# Editing an antibody Fv against a HypC/HybG/HupF chaperone

The target was a bacterial hydrogenase formation chaperone of the HypC/HybG/HupF family.

Target sequence: MCLAIPGRLVEVGEREAVVDLDGVRRSISTILLEEPPEVGDWVVIHVGFAITRLDVTEAETTLALLREALRENDTRSP

Starting Fv, numbered sequentially along the heavy (H:) and light (L:) chains: VH: DVQLVEPGAELVQPGASVKMSCKASGYNITYYGMNWEKQRPGKGLEWIGNIEPDGSGINYDDKFKSKATLTIDTSSNTAYMQLSSLTSEDSAVYYCTRELAFDIDYWGQGTSVTVSS VL: DIVMTQSQKFMSTSVGDRVSITCKASQNVGLFLAWYQQKPGQSPKALIYLASYRYTGVPDRFTGSGSGTDFTLTISNVQSEDLADYFCLQLLQLPYTFGGGTKLEIK

Computed backbone of the complex, before any changes:
């Protein structure tokens, strides 16, 4: 079961975007979002898709919680 | 601006190996998956394998697992496929393809491999 | 492996016609189905992703439909430049598998 992870959009195209996941970048599909996103938006990412938009405070809180969980469970690997 | 550039043709002898390149331009090769496909006349297209984004995994169709080896050189933004122990069955056009979220959106021009007898 | 079947190997039509090309999966692939066009002597070109979304630059006359196991590519108002091989691809699970293709001929 993959964890849904927040990321910040650093490039936006027609059906795709480049997301920054705490310094690591990859491309994701934005086709499931109800409205076109913009550079700087935070989104929830699941299996390569952006599935919803987050506000900045919510994204930062979620990332802080995730960092604590990953730090305590060092056995997580892709 | 996205392009996947492959060499046009390779003539090789049976039993040899060939290593073909797929140079990506217009994007960072580590942001997307890279797939490889084989096309023979009358046999259609077959998926060979892929490298997942960030090099997080390499997958092969079982029938190609001992035939093909996939690698990526991030410094040159280039993917490679090596085919070993070549036979006439390996004569085909080979494509590299870019994948975004379970979707293959760009195809290379293809490398035509001919294994001479 | 998921077997993708295009029962129509060849189709012949005239400019202005509507044609439908079918693709059937041996098991449920949801919406993870793409359509490609391959003109003679060229590499494949992406037409449709996620069963029904057109890539930028693909004419409106190309329409994808279906979900699960039964999928259709419809070409309305066929043009002479639509002479090509059309094939589907399932992208739900590895190994990814292609349909055998449908060659469209224009009279």
């Amino acid at each position: 079961m993959c964890l849904a992870i927040p990321g910040r959009l650093v490039e936006v195209g027609e059906r795709e975007a480049v997301v920054d996941l705490d310094g690591v970048r990859r491309s994701i599909s934005t086709i499931l979002l109800e409205e076109p996103p913009e550079v700087g938006d935070w989104v929830v990412i699941h299996v390569g898709f952006a599935i919803t938009r987050l506000d900045v405070t919510e994204a930062e809180t979620t990332l802080a919680l995730l960092r604590e969980a990953l730090r305590e469970n060092d056995t997580r690997s892709p | 601006d996205v392009q996947l550039v492959e060499p046009g043709a390779e003539l090789v002898q049976p039993g040899a190996s060939v290593k073909m390149s797929c140079k990506a331009s217009g994007y960072n090769i580590t942001y997307y998956g890279m797939n490889w496909e084989k096309q023979r006349p009358g046999k259609g297209l077959e998926w060979i394998g892929n490298i997942e984004p960030d090099g997080s995994g390499i997958n092969y169709d079982d029938k190609f697992k001992s035939k093909a080896t996939l690698t990526i050189d991030t410094s040159s933004n280039t993917a490679y496929m090596q085919l070993s122990s070549l036979t006439s069955e390996d004569s085909a056009v080979y494509y590299c393809t870019r994948e975004l979220a379970f979707d293959i959106d760009y195809w290379g021009q293809g490398t035509s491999v001919t294994v001479s007898s | 492996d998921i077997v993708m079947t295009q029962s129509q190997k060849f189709m012949s039509t005239s400019v202005g016609d509507r044609v439908s090309i079918t693709c059937k999966a041996s098991q449920n692939v949801g919406l993870f189905l793409a359509w490609y066009q391959q003109k003679p002597g060229q590499s494949p070109k992406a037409l449709i992703y996620l069963a029904s979304y057109r890539y930028t630059g693909v004419p409106d006359r190309f329409t994808g439909s279906g979900s699960g196991t039964d999928f259709t590519l419809t070409i309305s108002n066929v043009q002479s430049e639509d002479l090509a091989d059309y094939f589907c691809l399932q992208l739900l699970q590895l190994p990814y598998t292609f349909g055998g293709g449908t060659k469209l001929e224009i009279k």

None of these binders was made or assayed; all structures and binding effects are computed predictions.

## Candidate 1: H:Y31E, H:D54E, L:Y49F

The edits placed glutamates in CDR-H1 and CDR-H2 and removed a framework hydroxyl. The starting design, the first incumbent, had no reliable pose, so the old residues had no assignable contacts. The predicted effect was negative. The candidate also lacked a reliable pose, leaving the decline unexplained.

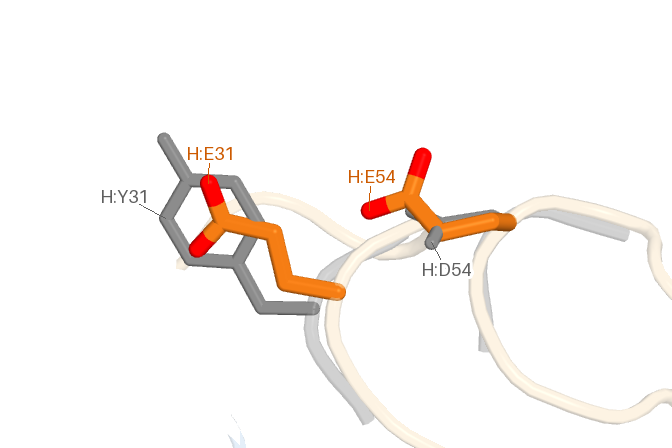
H:Y31E and H:D54E, with the old binder overlaid on the new pose, old side chains gray, new ones orange, and no target residue (blue in close-ups) near enough to draw. Each close-up shows one of several predicted models, with close polar atoms joined by dashes; the text goes by what most predictions agree on, which may be fewer bonds.

## Candidate 2: H:D103S, L:L50K

CDR-H3 lost an acid and CDR-L2 gained a lysine, again at positions without known partners. The calculation disfavored the pair. No trustworthy pose emerged to suggest why.

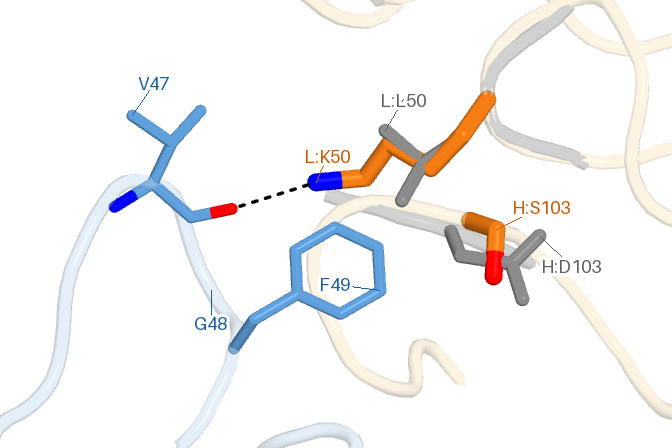
H:D103S and L:L50K near target Val47, Gly48 and Phe49, with the old binder overlaid on the new pose.

## Candidate 3: H:Y31G, H:Y32T

Neighboring CDR-H1 tyrosines, their contacts still undefined, became small residues. The modelled interaction got weaker. Placement stayed too uncertain to interpret, and the starting design remained the incumbent.

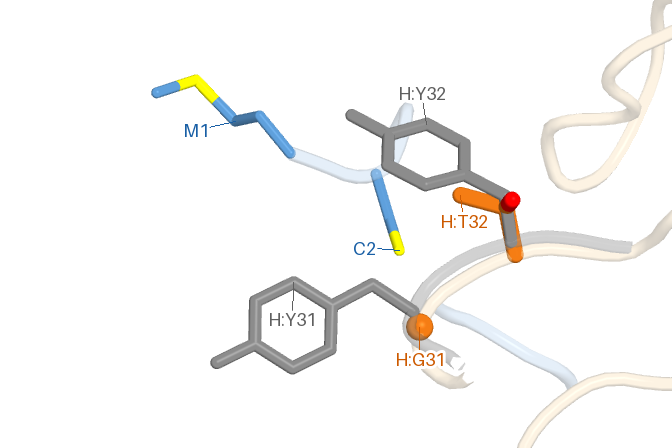
H:Y31G and H:Y32T near target Met1 and Cys2, with the old binder overlaid on the new pose.

## Candidate 4: H:F102S, L:F32Q

Polar residues replaced phenylalanines in CDR-H3 and CDR-L1, neither with established contacts. This candidate was favored by the calculation and became the incumbent.

The Fv now adopted a credible pose, although neither H:Ser102 nor L:Gln32 touched the target consistently. One of the bulky rings may have obstructed docking, but direct contacts did not explain the gain.

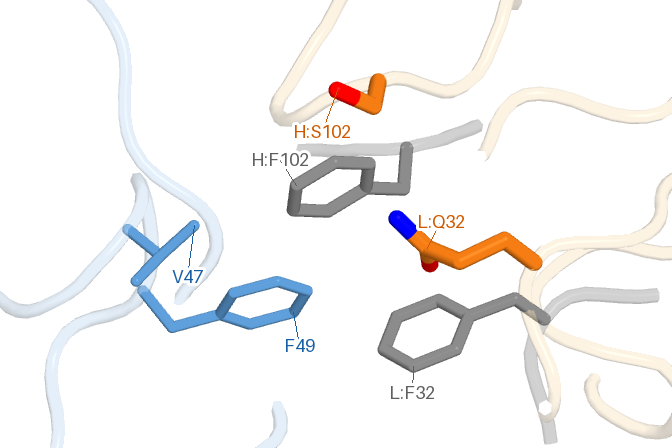
H:F102S and L:F32Q, shown with target Val47 and Phe49.

## Candidate 5: H:L100M, H:D103G

In CDR-H3, H:Leu100 had rested against target Arg15, Glu16, Ser27 and Ile28, while H:Asp103 formed a salt bridge with Arg15. With methionine and glycine in their places, the modelled interaction became much weaker.

The pose was no longer reliable. Losing the branched leucine's fit, removing the charge pair or loosening the loop could each have contributed.

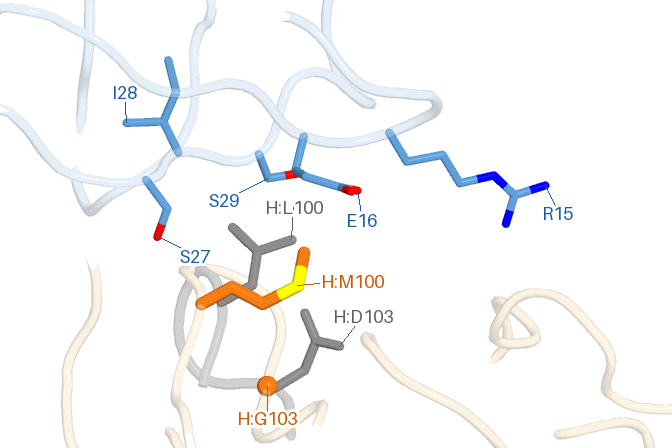
H:L100M and H:D103G beside target Arg15, Glu16, Ser27, Ile28 and Ser29.

## Candidate 6: H:Y31F, H:Y32I

Both CDR-H1 tyrosines became purely hydrophobic residues. H:Tyr31 had lain against target Val18, Arg25 and Arg26 and hydrogen-bonded through its backbone to Ser27, which H:Tyr32 also touched. The predicted effect was strongly negative.

No dependable pose survived. This largely polar surface may need polar groups on the loop, though the responsible edit could not be singled out.

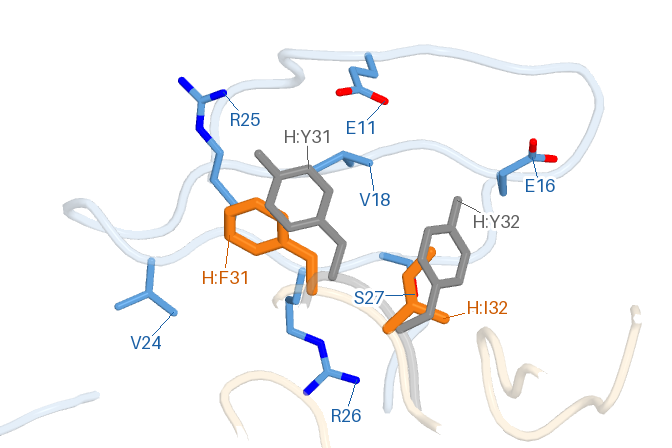
H:Y31F and H:Y32I overlaid on the earlier pose, near target Glu16, Val18, Arg25, Arg26 and Ser27.

## Candidate 7: H:P53W, H:D54G

CDR-H2 received a tryptophan and a glycine. H:Pro53 had contacted target Arg26, and H:Asp54 had only grazed Val24. The modelled interaction got stronger, and both edits entered the incumbent.

H:Trp53 covered target Val24 as well as Arg26, while H:Gly54 made no lasting contact. An indole suits both aliphatic and arginine side chains, and glycine may have given it room. Elsewhere, H:Tyr32 gained hydrogen bonds to target Glu16 and Ser27, and H:Arg98 formed a salt bridge with Glu16. H:Tyr31 lost a hydrogen bond to Ser27 but kept the one between their backbones.

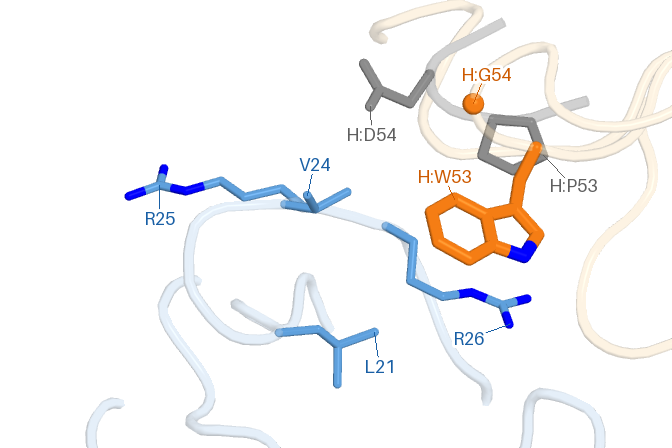
H:P53W and H:D54G beside target Leu21, Val24, Arg25 and Arg26.

## Candidate 8: H:Y32T, L:T56Y

Threonine replaced H:Tyr32, which had hydrogen-bonded to target Glu16 and Ser27. Tyrosine replaced L:Thr56 in CDR-L2, a hydrogen-bond partner of target Glu14. The calculation heavily disfavored the exchange.

H:Thr32 only brushed Ser27, and L:Tyr56 scarcely reached Glu14 and Arg15. Target Arg15 also lost its salt bridge with H:Asp105 and its packing against L:Tyr49 and L:Tyr55. Despite added packing of H:Tyr31 on Ser27, the unreplaced polar bonds probably proved costly.

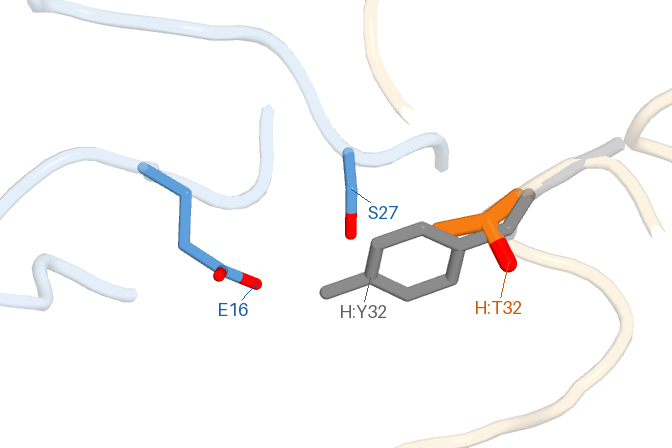
H:Y32T beside target Glu16 and Ser27.

## Candidate 9: H:Y32R, L:Y55R

Arginines replaced H:Tyr32, the partner of target Glu16 and Ser27, and L:Tyr55, which had leaned on target Arg15 from CDR-L2. The predicted effect was negative.

H:Arg32 touched Ser27 and formed a salt bridge with Glu16, but H:Arg98 lost its own, suggesting a mere trade. L:Arg55 made no stable contact, perhaps repelled by Arg15. That target arginine gained hydrogen bonds with L:Tyr49 and the L:Arg54 backbone, but lost its L:Tyr49 packing and H:Asp105 salt bridge.

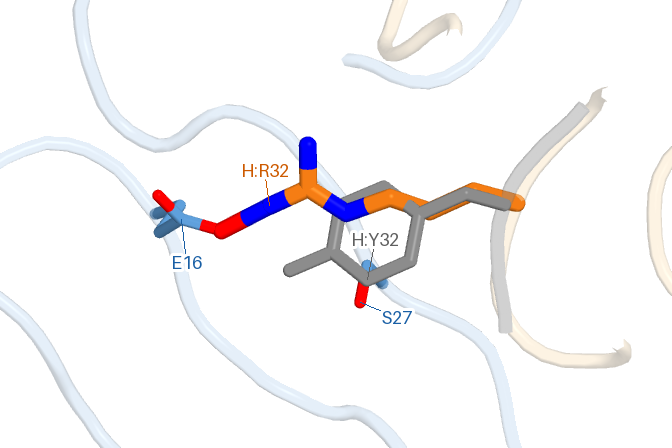
H:Y32R beside target Glu16 and Ser27.

## Candidate 10: H:Y32A, H:W53D

Alanine removed the ring that had met target Glu16 and Ser27, and aspartate replaced the indole over Val24 and Arg26. The modelled interaction weakened sharply.

The Fv could not be placed with confidence. Any attraction between aspartate and Arg26 apparently failed to offset the lost aromatic surface and hydrogen bonds.

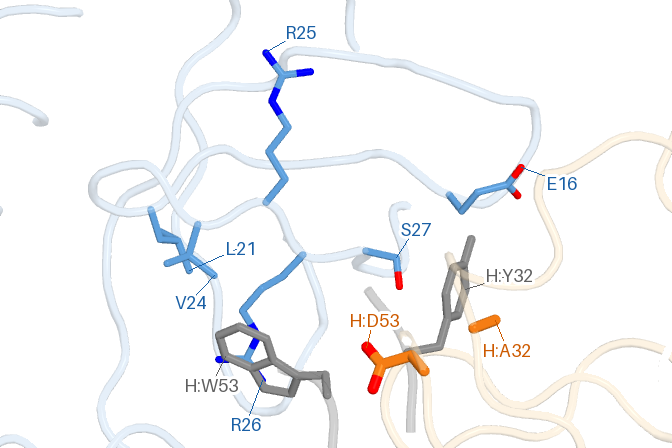
H:Y32A and H:W53D near target Glu16, Val24, Arg26 and Ser27.

## Candidate 11: H:M34V, H:A101G

H:Met34 in CDR-H1, which had no persistent target contact, became valine. H:Ala101 in CDR-H3, nestled against target Gly48 and Phe49, became glycine. The pair was strongly disfavored by the calculation.

H:Gly101 merely skimmed Val47 and Gly48, and H:Val34 stayed off the interface. The alanine methyl probably supplied useful packing or loop rigidity, although an internal effect of valine remained possible.

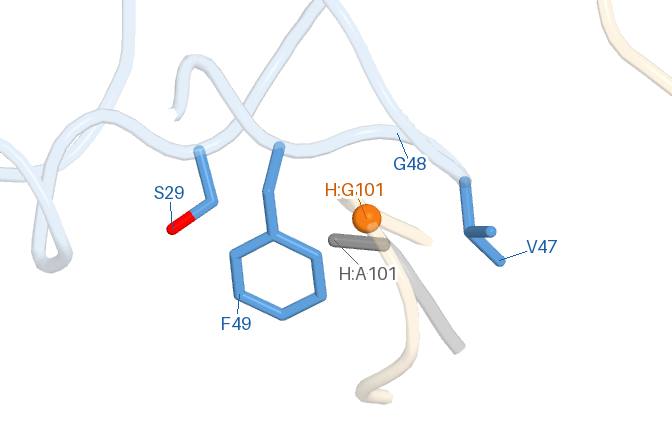
H:A101G beside target Ser29, Val47, Gly48 and Phe49.

## Candidate 12: H:Y31D, H:W53S

Small polar residues replaced H:Tyr31, which had covered target Val18, Arg25 and Arg26, and H:Trp53, which had covered Val24 and Arg26. A large negative effect was predicted.

The pose became uncertain, plausibly because this stretch of target strand had lost its aromatic partners.

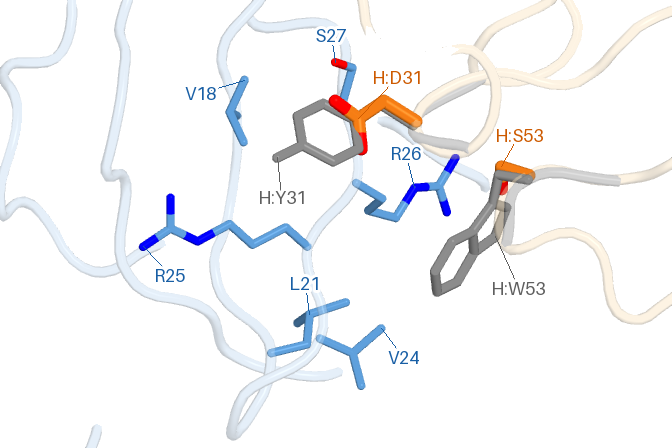
H:Y31D and H:W53S overlaid on the earlier pose, near target Val18, Val24, Arg25 and Arg26.

## Candidate 13: H:Y31T, H:Y32Q

Threonine and glutamine replaced the CDR-H1 tyrosines, which together had spanned target Glu16, Val18 and Arg25 through Ser27. The modelled interaction got far weaker, leaving candidate 7 the incumbent.

No convincing pose remained. Polarity alone seemed unable to replace the rings' packing, though the edits' separate effects were unknown.

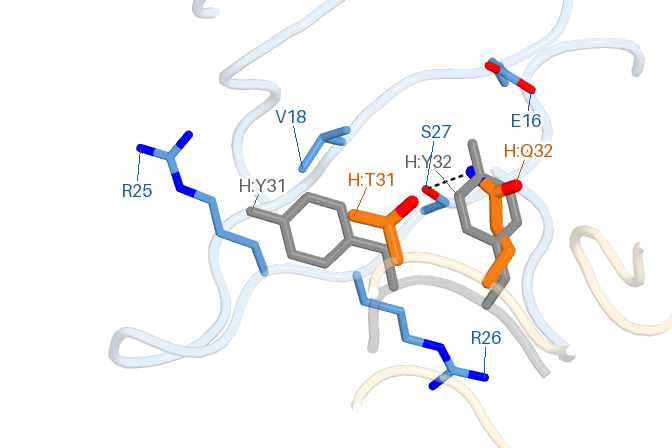
H:Y31T and H:Y32Q near target Glu16, Val18, Arg25, Arg26 and Ser27.

## Candidate 14: H:Y32N, L:Y49V, L:Y55Q

Three tyrosines became smaller residues. H:Tyr32 had bonded to target Glu16 and Ser27, framework L:Tyr49 had contacted Arg15 and Ile31, and L:Tyr55 had rested on Arg15. The calculation favored this combination, making it the incumbent.

H:Asn32 kept the Ser27 hydrogen bond. L:Val49 only grazed target Ile31 and Phe49, as L:Gln55 did Arg15. The H:Asp105 salt bridge to Arg15 and the L:Thr56 bond to Glu14 disappeared, but H:Ser102 now met Phe49, and L:Leu50 and L:Tyr53 reached target Leu32. Reduced bulk may have let the Fv settle onto this hydrophobic patch.

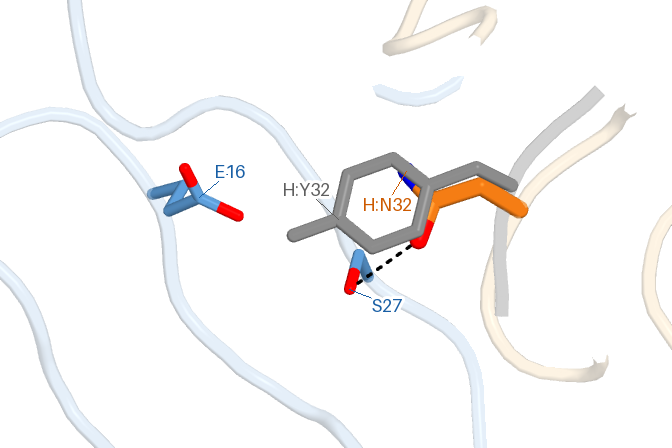
H:Y32N beside target Glu16 and Ser27.

## Candidate 15: H:G54P, H:A101S, L:R54G

Proline replaced H:Gly54, which had no regular partner, and serine replaced H:Ala101 against target Gly48 and Phe49. In CDR-L2, glycine replaced L:Arg54, whose backbone had bonded to target Arg15. The predicted effect was strongly negative.

H:Ser101 retained the packing and added hydrogen bonds to the backbone of target Ser29 and Gly48. L:Gly54 kept the Arg15 bond, and the H:Thr30 backbone gained one to Arg26. However, H:Pro54 now sat on Val24, while H:Trp53 lost both Val24 and Arg26. Proline may have displaced the indole, at a cost the new bonds could not repay.

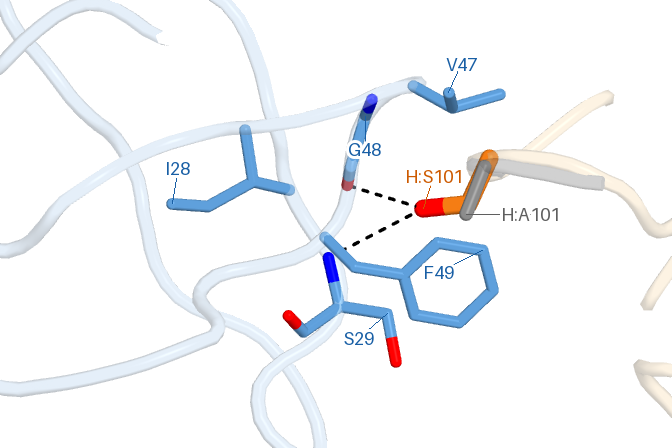
H:A101S beside target Ile28, Ser29, Val47, Gly48 and Phe49.

## Final design

Candidate 14 was best overall, carrying H:Y32N, H:P53W, H:D54G, H:F102S, L:F32Q, L:Y49V and L:Y55Q. Its modelled interaction was far stronger than the starting design's, and its interface was predicted with moderate confidence.

Final sequences: VH: DVQLVEPGAELVQPGASVKMSCKASGYNITYNGMNWEKQRPGKGLEWIGNIEWGGSGINYDDKFKSKATLTIDTSSNTAYMQLSSLTSEDSAVYYCTRELASDIDYWGQGTSVTVSS VL: DIVMTQSQKFMSTSVGDRVSITCKASQNVGLQLAWYQQKPGQSPKALIVLASYRQTGVPDRFTGSGSGTDFTLTISNVQSEDLADYFCLQLLQLPYTFGGGTKLEIK

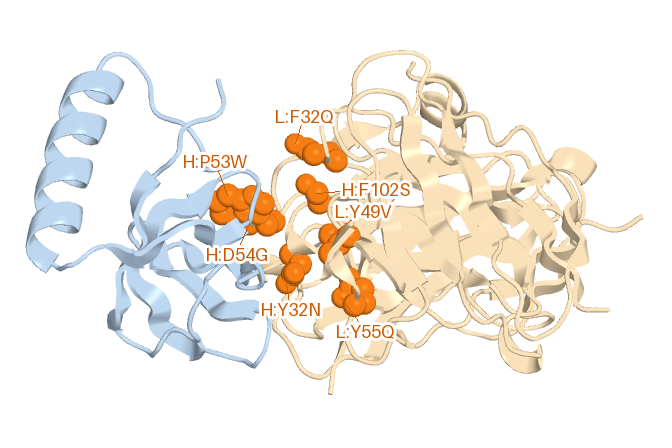
The final complex, with the target pale blue, the binder pale orange and side chains differing from the start as orange spheres.

## What the predictions favored

The predictions favored large aromatics over target Val18 and Val24 through Arg26: H:Tyr31, its backbone bonded to Ser27, and H:Trp53, with glycine beside it. At H:32, tyrosine or asparagine supplied a hydrogen bond to Ser27.

In CDR-H3, the preferred pattern paired positive H:Arg98 with target Glu16, laid aliphatic H:Leu100 along Ser27 through Ser29, and set compact H:Ala101 and H:Ser102 against Phe49. Hydrophobic L:Leu50 and L:Tyr53 covered the patch around target Leu32, while L:Thr56 and the L:Arg54 backbone hydrogen-bonded to Arg15. H:Asp105 lay near the like-charged Glu16, an untested possible liability.

The calculation disfavored candidates that replaced H:Tyr31, shrank H:Trp53, altered H:Leu100 or H:Ala101, or put proline at H:54, and a new salt bridge or hydrogen bond did not guarantee a gain. Because every candidate combined edits, these single-position preferences remained inferences.